Substitutions in a minibinder against a thioesterase domain-containing protein

A loop histidine stands out at the site examined on the target, a thioesterase domain-containing protein, alongside a helical face and an exposed strand edge. Binding was never measured; all structures and outcomes described here were computed.

Target sequence: MPMRWGDMDAYGHINNVEIVRMLEEARIAAFGPPAGAGLPGIDPHVSLFNDVPQGTMALVVDHRIRYVKTLEYRNVPAAVQVWVGAVKGASFDIHYLVQDPVTGDDCVKASSHLAFVDEATGRVLRLTPEQKQLLEPFQERKEH

Starting binder, 76 residues: HHHHKRRFRLIVFIQKLPPVIDENGNELIVAQVTGYIIDEETGEIEERYTFLAYYDAKTGERLRSEPYGSYRRKHQ

Predicted complex (target, then binder):
Amino acid sequence: MPMRWGDMDAYGHINNVEIVRMLEEARIAAFGPPAGAGLPGIDPHVSLFNDVPQGTMALVVDHRIRYVKTLEYRNVPAAVQVWVGAVKGASFDIHYLVQDPVTGDDCVKASSHLAFVDEATGRVLRLTPEQKQLLEPFQERKEH
Amino acid sequence: HHHHKRRFRLIVFIQKLPPVIDENGNELIVAQVTGYIIDEETGEIEERYTFLAYYDAKTGERLRSEPYGSYRRKHQ
């Protein structure tokens, strides 16, 4: 049954657990799995992590999720827009917008704060100039 | 001389597929995930890729993903 990916809540709508899974899948689809996840065999779609050193782990520092409107189950794919927010010296933000595929209404607005960590030392790694350049085409546009 | 940097939109479509039973009898939840990278100026698809994501239906754990097709526009 289409609703078996995450349980519906008590009101018959897509529940919060499923929303978080959607955000994860959207991030993976947009940027690929984090380095060392064993999926370099997915042809790189956005080469954001091409030269990530071996032993680098992507860390999701936090998530912010705002439920603007209930996302109703539809018999069409759910749509998630993904873009890059702030890019700092050692971290960056990914933003998400989940829209109702029928009405076009904004349903969920979210962000994730990501950093790269050397797995062996636990040290947070600075973004290289190359990584920042790969993120730039996807950054939120500023009008000023 | 000023040059214009290319901008892209990322849109991801996620659809549940019928569950499958693995070789050990476990029910797996399957999602088809299709990502689009769209040139913001031209509206053309720069890249499209699809993968299947598998979850254990009992625990909810993401088990694996596998490629299902891709396309990338070449520029010379």
């Amino acid at each position: 049954m289409p609703m078996r990916w995450g349980d519906m809540d008590a009101y018959g709508h897509i529940n919060n657990v499923e929303i978080v899974r959607m955000l994860e899948e959207a991030r993976i689809a947009a940027f690929g799995p984090p380095a060392g996840a064993g999926l370099p065999g997915i042809d790189p779609h956005v080469s954001l992590f091409n030269d990530v050193p071996q032993g680098t782990m992507a860390l999701v520092v936090d998530h912010r999720i705002r439920y603007v409107k209930t996302l109703e189950y539809r018999n069409v794919p759910a749509a998630v827009q993904v873009w890059v927010g702030a890019v700092k010296g050692a971290s960056f933000d990914i933003h998400y917008l989940v829209q109702d595929p029928v009405t076009g209404d904004d349903c969920v607005k979210a962000s994730s704060h990501l950093a790269f960590v050397d797995e062996a030392t636990g040290r947070v790694l600075r973004l290289t100039p190359e990584q920042k350049q790969l993120l730039e085409p996807f950054q939120e546009r500023k009008e000023h | 001389h000023h040059h214009h940097k290319r901008r892209f939109r990322l849109i991801v479509f996620i659809q549940k597929l019928p569950p499958v039973i693995d070789e050990n009898g476990n029910e797996l939840i399957v999602a088809q995930v299709t990502g689009y990278i769209i040139d913001e100026e031209t509206g053309e698809i720069e890249e499209r890729y699809t993968f299947l994501a598998y979850y254990d239906a009992k625990t909810g754990e993401r088990l694996r993903s596998e490629p299902y097709g891709s396309y990338r526009r070449k520029h010379q």

The starting binder paired its first strand with target Ala78, Val80 and Val82, while its sheet faced the helix around target Glu25 and reached the histidine, target His45. Below, residues not attributed to the target belong to the binder. Each variant was compared with the best design so far, and substitutions were kept only where stated.

Trial 1. Checked in silico, Phe13His looked neutral. Histidine lay against target Pro77 and Ala79 as phenylalanine had, suggesting that this first-strand position accepted a more polar ring.

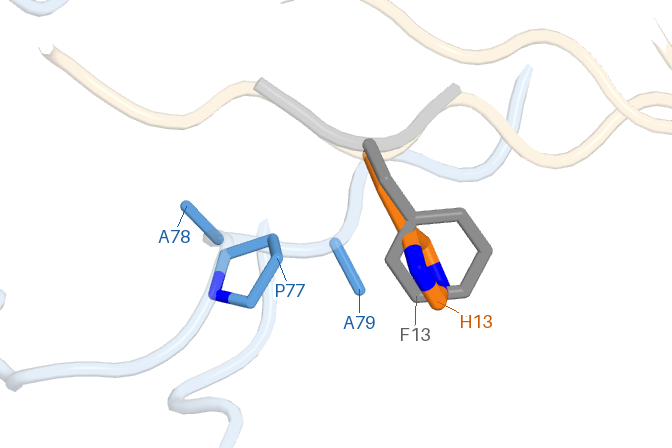
Phe13His beside target Pro77, Ala78 and Ala79, with the old side chain gray, the new one orange and target residues blue. Only one of the repeated predictions is pictured each time, with dashes for its possible hydrogen bonds; some don't hold up in repeat predictions, and the text doesn't count them.

Trial 2. Lys5His was expected to leave affinity about the same. The loop lysine had formed a salt bridge with target Glu136, whereas histidine made no lasting contact. That ion pair apparently contributed little.

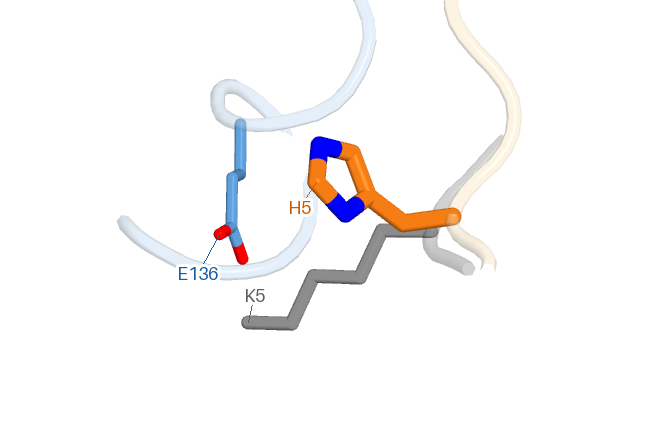
Lys5His near target Glu136.

Trial 3. For the Phe13Ile variant, predicted binding was essentially unchanged. The branched side chain still covered target Pro77 and Ala79, so an aromatic ring seemed unnecessary there.

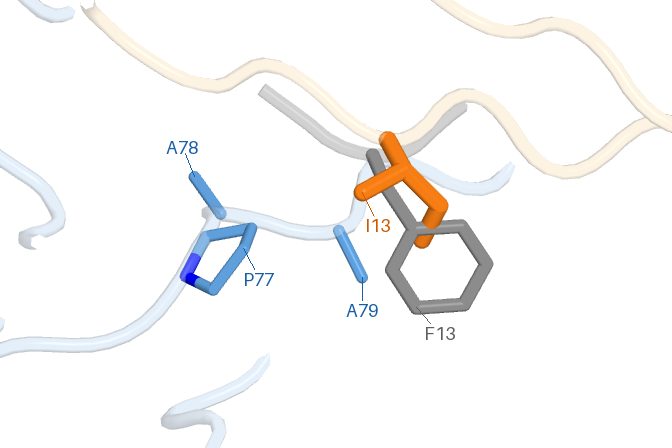
Phe13Ile with target Pro77, Ala78 and Ala79.

Trial 4. In silico, Arg72Leu made little difference. Arginine, on the fifth strand, had donated a hydrogen bond to the backbone of target Pro44. Leucine had no stable partner, although neighboring Arg73 gained a bond to the backbone of target Asp43.

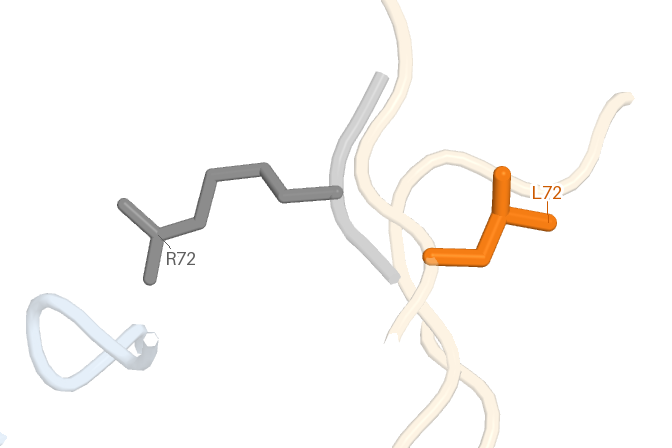
Arg72Leu, with the old binder overlaid on the new pose and no target residue close enough to show.

Trial 5. Arg72Val was expected to preserve affinity. Valine also gave up the bond to target Pro44, while Tyr71 met target Ile42. Together, the two replacements suggested that this bond was dispensable.

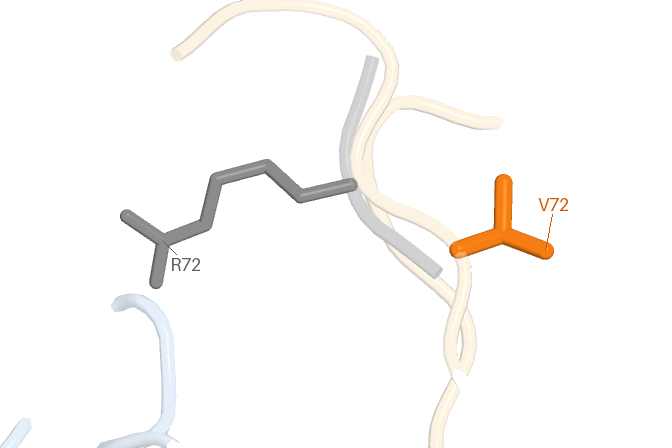
Arg72Val, with the old binder superimposed on the new pose and no target residue within drawing range.

Trial 6. For Ile14Phe, modelled binding was much the same. Isoleucine had touched target Trp5 and Met22; phenylalanine lay against target Arg21, Met22 and Glu25. The backbone bond to target Ala78 persisted, and the exchanged contacts may have balanced out.

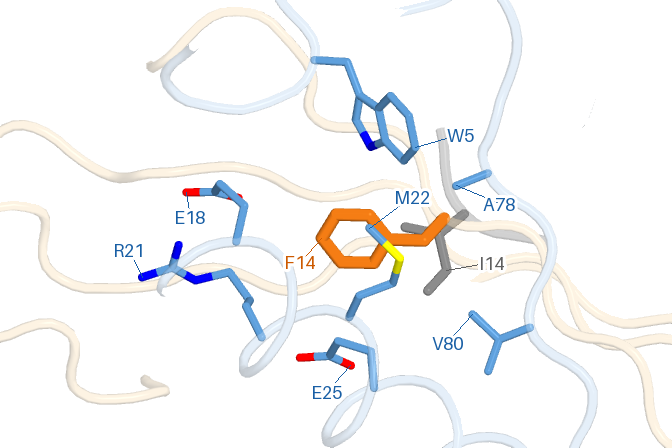
Ile14Phe among target Trp5, Arg21, Met22, Glu25 and Ala78.

Trial 7. Checked in silico, Arg6Ala/Glu47Asp/Tyr55Gln/Ser65Val looked like a weaker binder. The shorter Asp47 still hydrogen-bonded to target His45 but no longer to its backbone. Gln55 kept the bond to target Glu25 but lost tyrosine's packing against target Trp5. Ala6 and Val65 gained contacts with target Phe138 and Ile42, respectively. The pose also shifted, and no single substitution could be blamed.

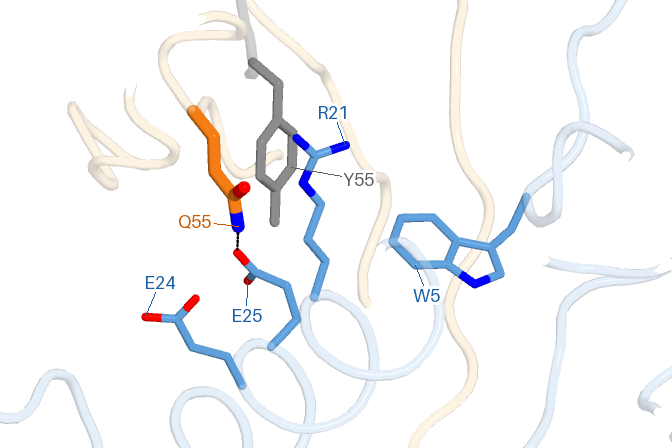
Tyr55Gln with target Trp5, Arg21, Glu24 and Glu25.

Trial 8. Phe8Ile was expected to lower affinity sharply. Phenylalanine had rested on target Pro137 and Phe138, with a backbone hydrogen bond to the proline. The variant could not be placed reliably on the target, suggesting that the ring helped anchor this end of the first strand.

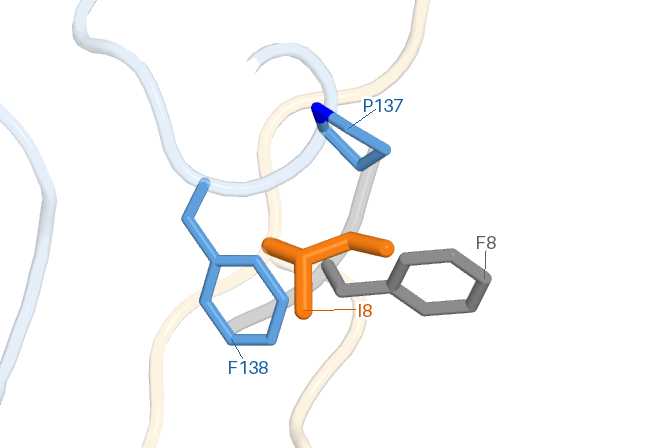
Phe8Ile beside target Pro137 and Phe138.

Trial 9. For Phe8Tyr/Ile11Arg/Phe13Trp/Glu27Tyr, predicted binding was far worse. Tyr8 and Trp13 retained their predecessors' contacts, Arg11 gained a hydrogen bond to target Gln99, and Tyr27 lost a marginal contact with target Arg4. Elsewhere, Lys16 left target Trp5 and Leu10 left target Phe31. Similar losses had been tolerated earlier, so the contacts did not explain the decline.

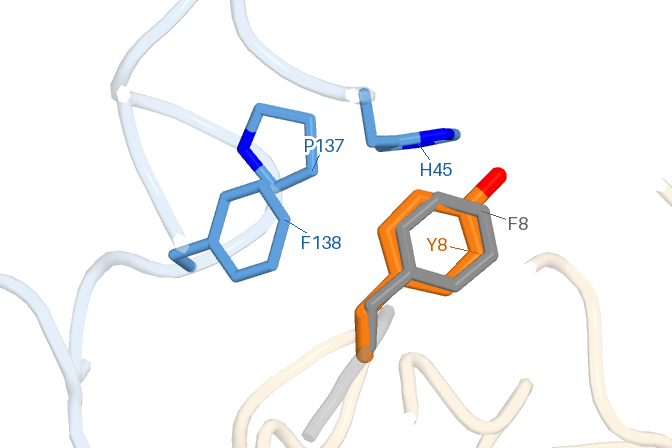
Phe8Tyr with target His45, Pro137 and Phe138.

Trial 10. In silico, Ala31Tyr looked like an improvement and was carried forward. On the third strand, alanine had touched target Trp5; tyrosine instead reached target Arg21 in the helix. Lys16 moved from target Trp5 to target Glu18. The larger side chain probably filled space between sheet and helix that a methyl group could not.

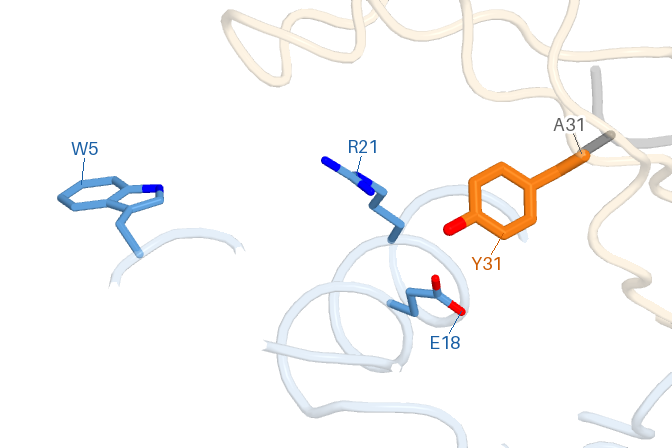
Ala31Tyr among target Trp5, Glu18 and Arg21.

Trial 11. Phe13Leu was expected to leave affinity largely intact. Leucine retained contact with target Ala79 but not target Pro77, again pointing to a permissive position.

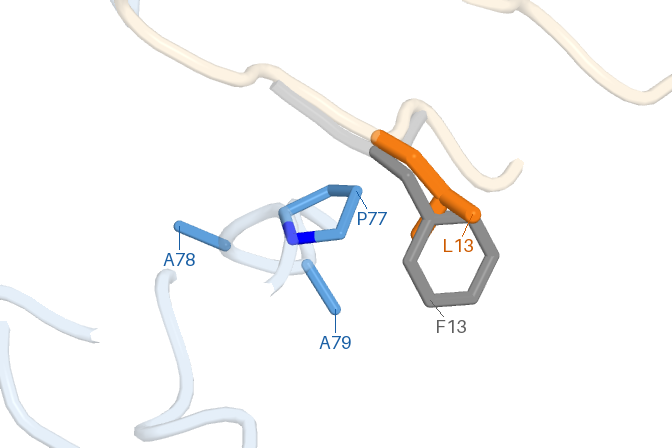
Phe13Leu beside target Pro77, Ala78 and Ala79.

Trial 12. For Arg6Lys/Leu10Phe/Lys16Gly/Arg62Glu, modelled binding was much weaker. Gly16 forfeited salt bridges with target Asp9 and Glu18, and Glu62 placed a negative charge beside target Glu25, formerly arginine's salt-bridge partner. Phe10 added target Val46 to leucine's contacts, while position 6 stayed peripheral. Poorer charge matching was a plausible cause, although no substitution was isolated.

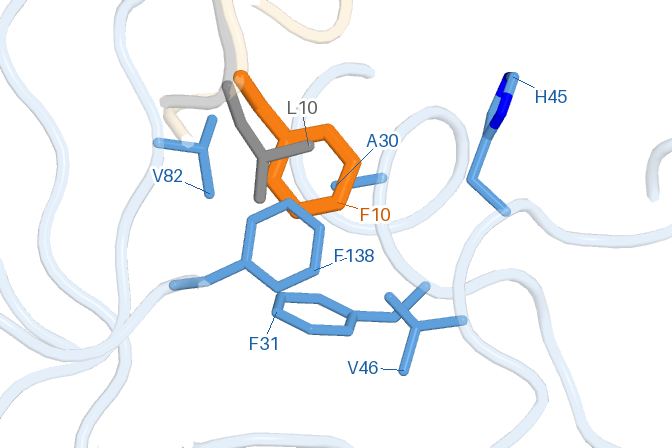
Leu10Phe among target Ala30, Phe31, His45, Val46, Val82 and Phe138.

Trial 13. Checked in silico, Tyr49Ile appeared to strengthen binding and was kept. The fourth-strand tyrosine had touched target Ala29 and hydrogen-bonded to its backbone. Isoleucine lost the bond but nestled against target Ala29, Pro44 and His45. That histidine also gained contact with Leu10 and hydrogen bonds to the backbones of Gly35 and Tyr36. The smaller side chain probably let it settle against the sheet.

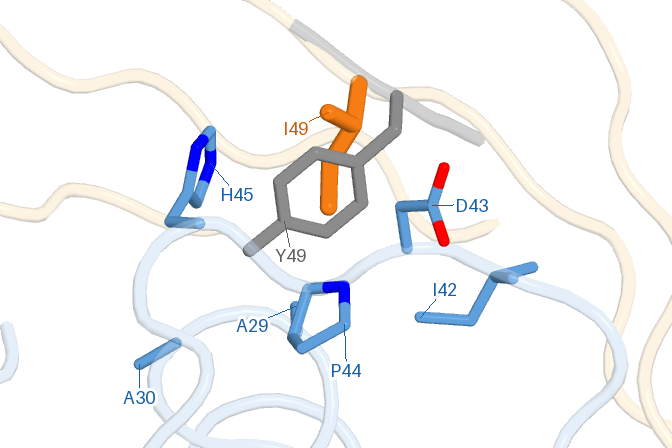
Tyr49Ile with target Ala29, Ile42, Pro44 and His45.

Trial 14. Ile37Leu was expected to have little effect on affinity. Both isomers offered a similar nonpolar surface to target His45 and Phe138.

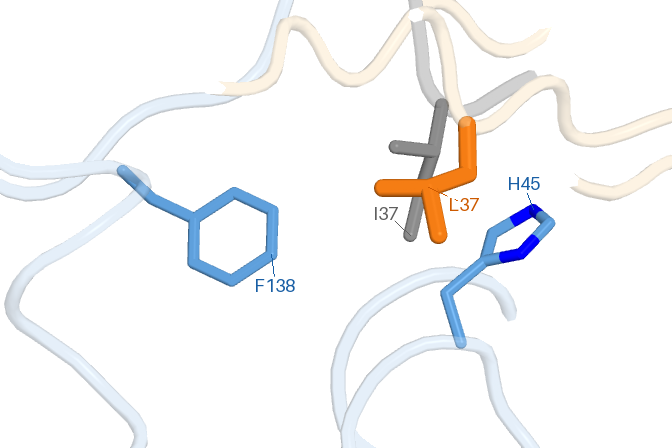
Ile37Leu beside target His45 and Phe138.

Trial 15. For Leu10Ile/Ile37Leu/Arg48Ser/Tyr68Leu, predicted binding improved, and all four substitutions were retained. Ile10 lost target Phe31 but kept its other contacts, including the backbone bond to target Val82. Leu37, neutral alone, kept the same partners, while Ser48 and Leu68 only grazed the target. Ile49 exchanged target Pro44 for target Ile42, and Ala53 met target Glu25. Subtle repacking may have helped, but the source of the gain was unresolved.

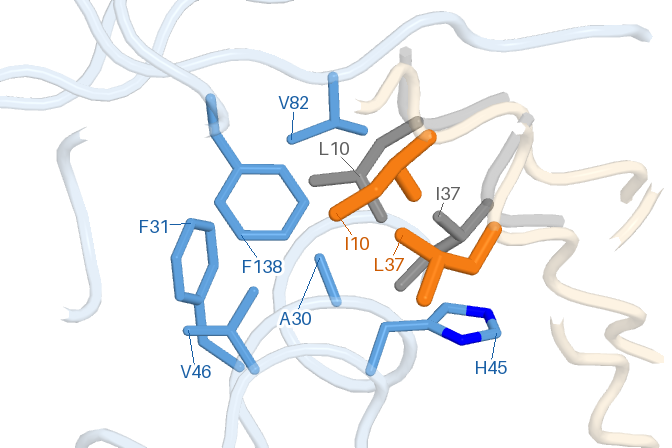
Leu10Ile/Ile37Leu among target Ala30, Phe31, His45, Val82 and Phe138.

Trial 16. In silico, Val12Trp looked like a much poorer binder. Valine had fitted against target Ala26 and Ala29. Tryptophan additionally reached target Ala30 and His45 and hydrogen-bonded to the backbone of target Ala26, but Gly35 and Tyr36 lost their bonds to target His45. The bulky indole probably crowded the histidine out of position.

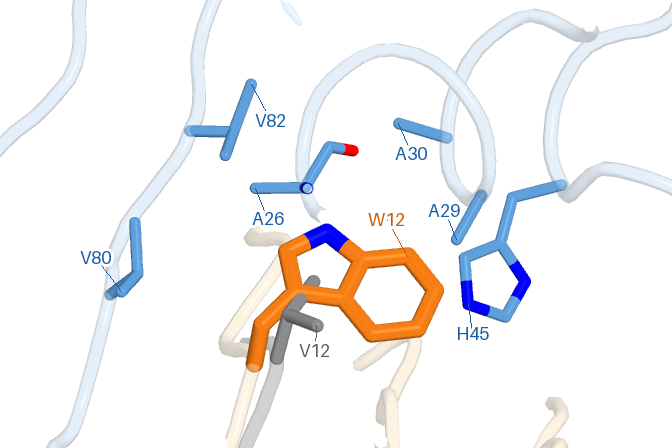
Val12Trp with target Ala26, Ala29, Ala30 and His45.

Trial 17. Gln15Ile was expected to leave affinity roughly unchanged. Isoleucine preserved glutamine's contact with target Pro77 and added target Val76, without evident benefit from the extra nonpolar surface.

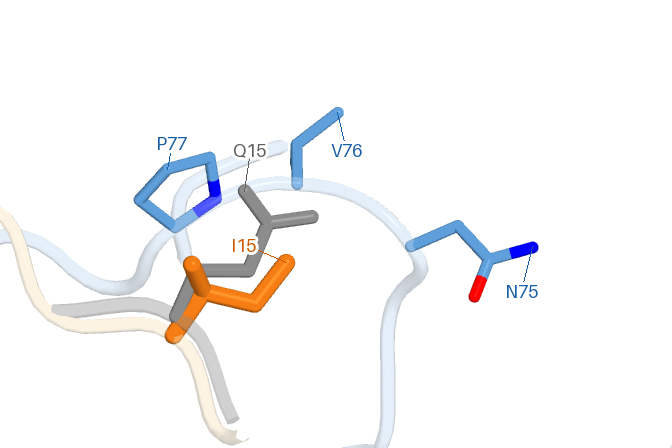
Gln15Ile beside target Asn75, Val76 and Pro77.

The best design overall came from trial 15 and carried Leu10Ile/Ala31Tyr/Ile37Leu/Arg48Ser/Tyr49Ile/Tyr68Leu. It was predicted to bind far better than the starting binder, with a confidently modelled interface.

Final sequence: HHHHKRRFRIIVFIQKLPPVIDENGNELIVYQVTGYLIDEETGEIEESITFLAYYDAKTGERLRSEPLGSYRRKHQ

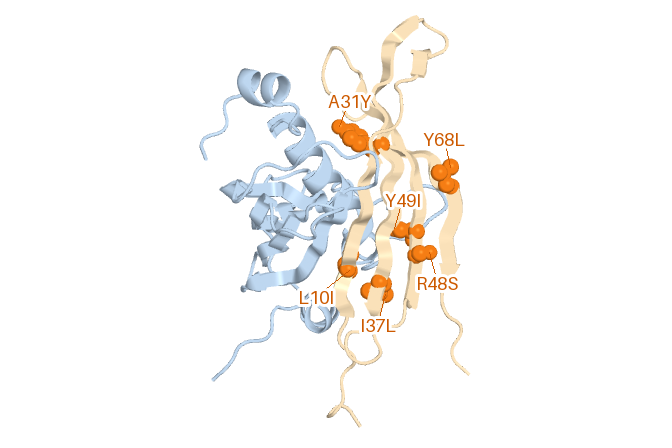
The final complex, with the target pale blue, the binder pale orange and side chains differing from the start as orange spheres.

The predictions favored a binder whose first strand paired with the target's strand edge through positions 10, 12 and 14. Along it, they favored phenylalanine at 8 against target Pro137 and Phe138, an aliphatic side chain at 10, and a compact valine at 12. Across the sheet, the preferred residues were tyrosine at 31, which hydrogen-bonded to target Glu18 and Arg21 in the final model, and isoleucine at 49, which appeared to leave room for target His45 to reach the binder's backbone.

Less directly, the combined substitutions supported keeping Lys16 and Arg62 positive opposite target Glu18 and Glu25, and retaining Glu47 and Tyr55. Positions 5, 13, 14, 15, 37 and 72 tolerated the single substitutions tried. The predictions argued against isoleucine at 8, a bulky ring at 12 and, less certainly, an acidic side chain facing target Glu25.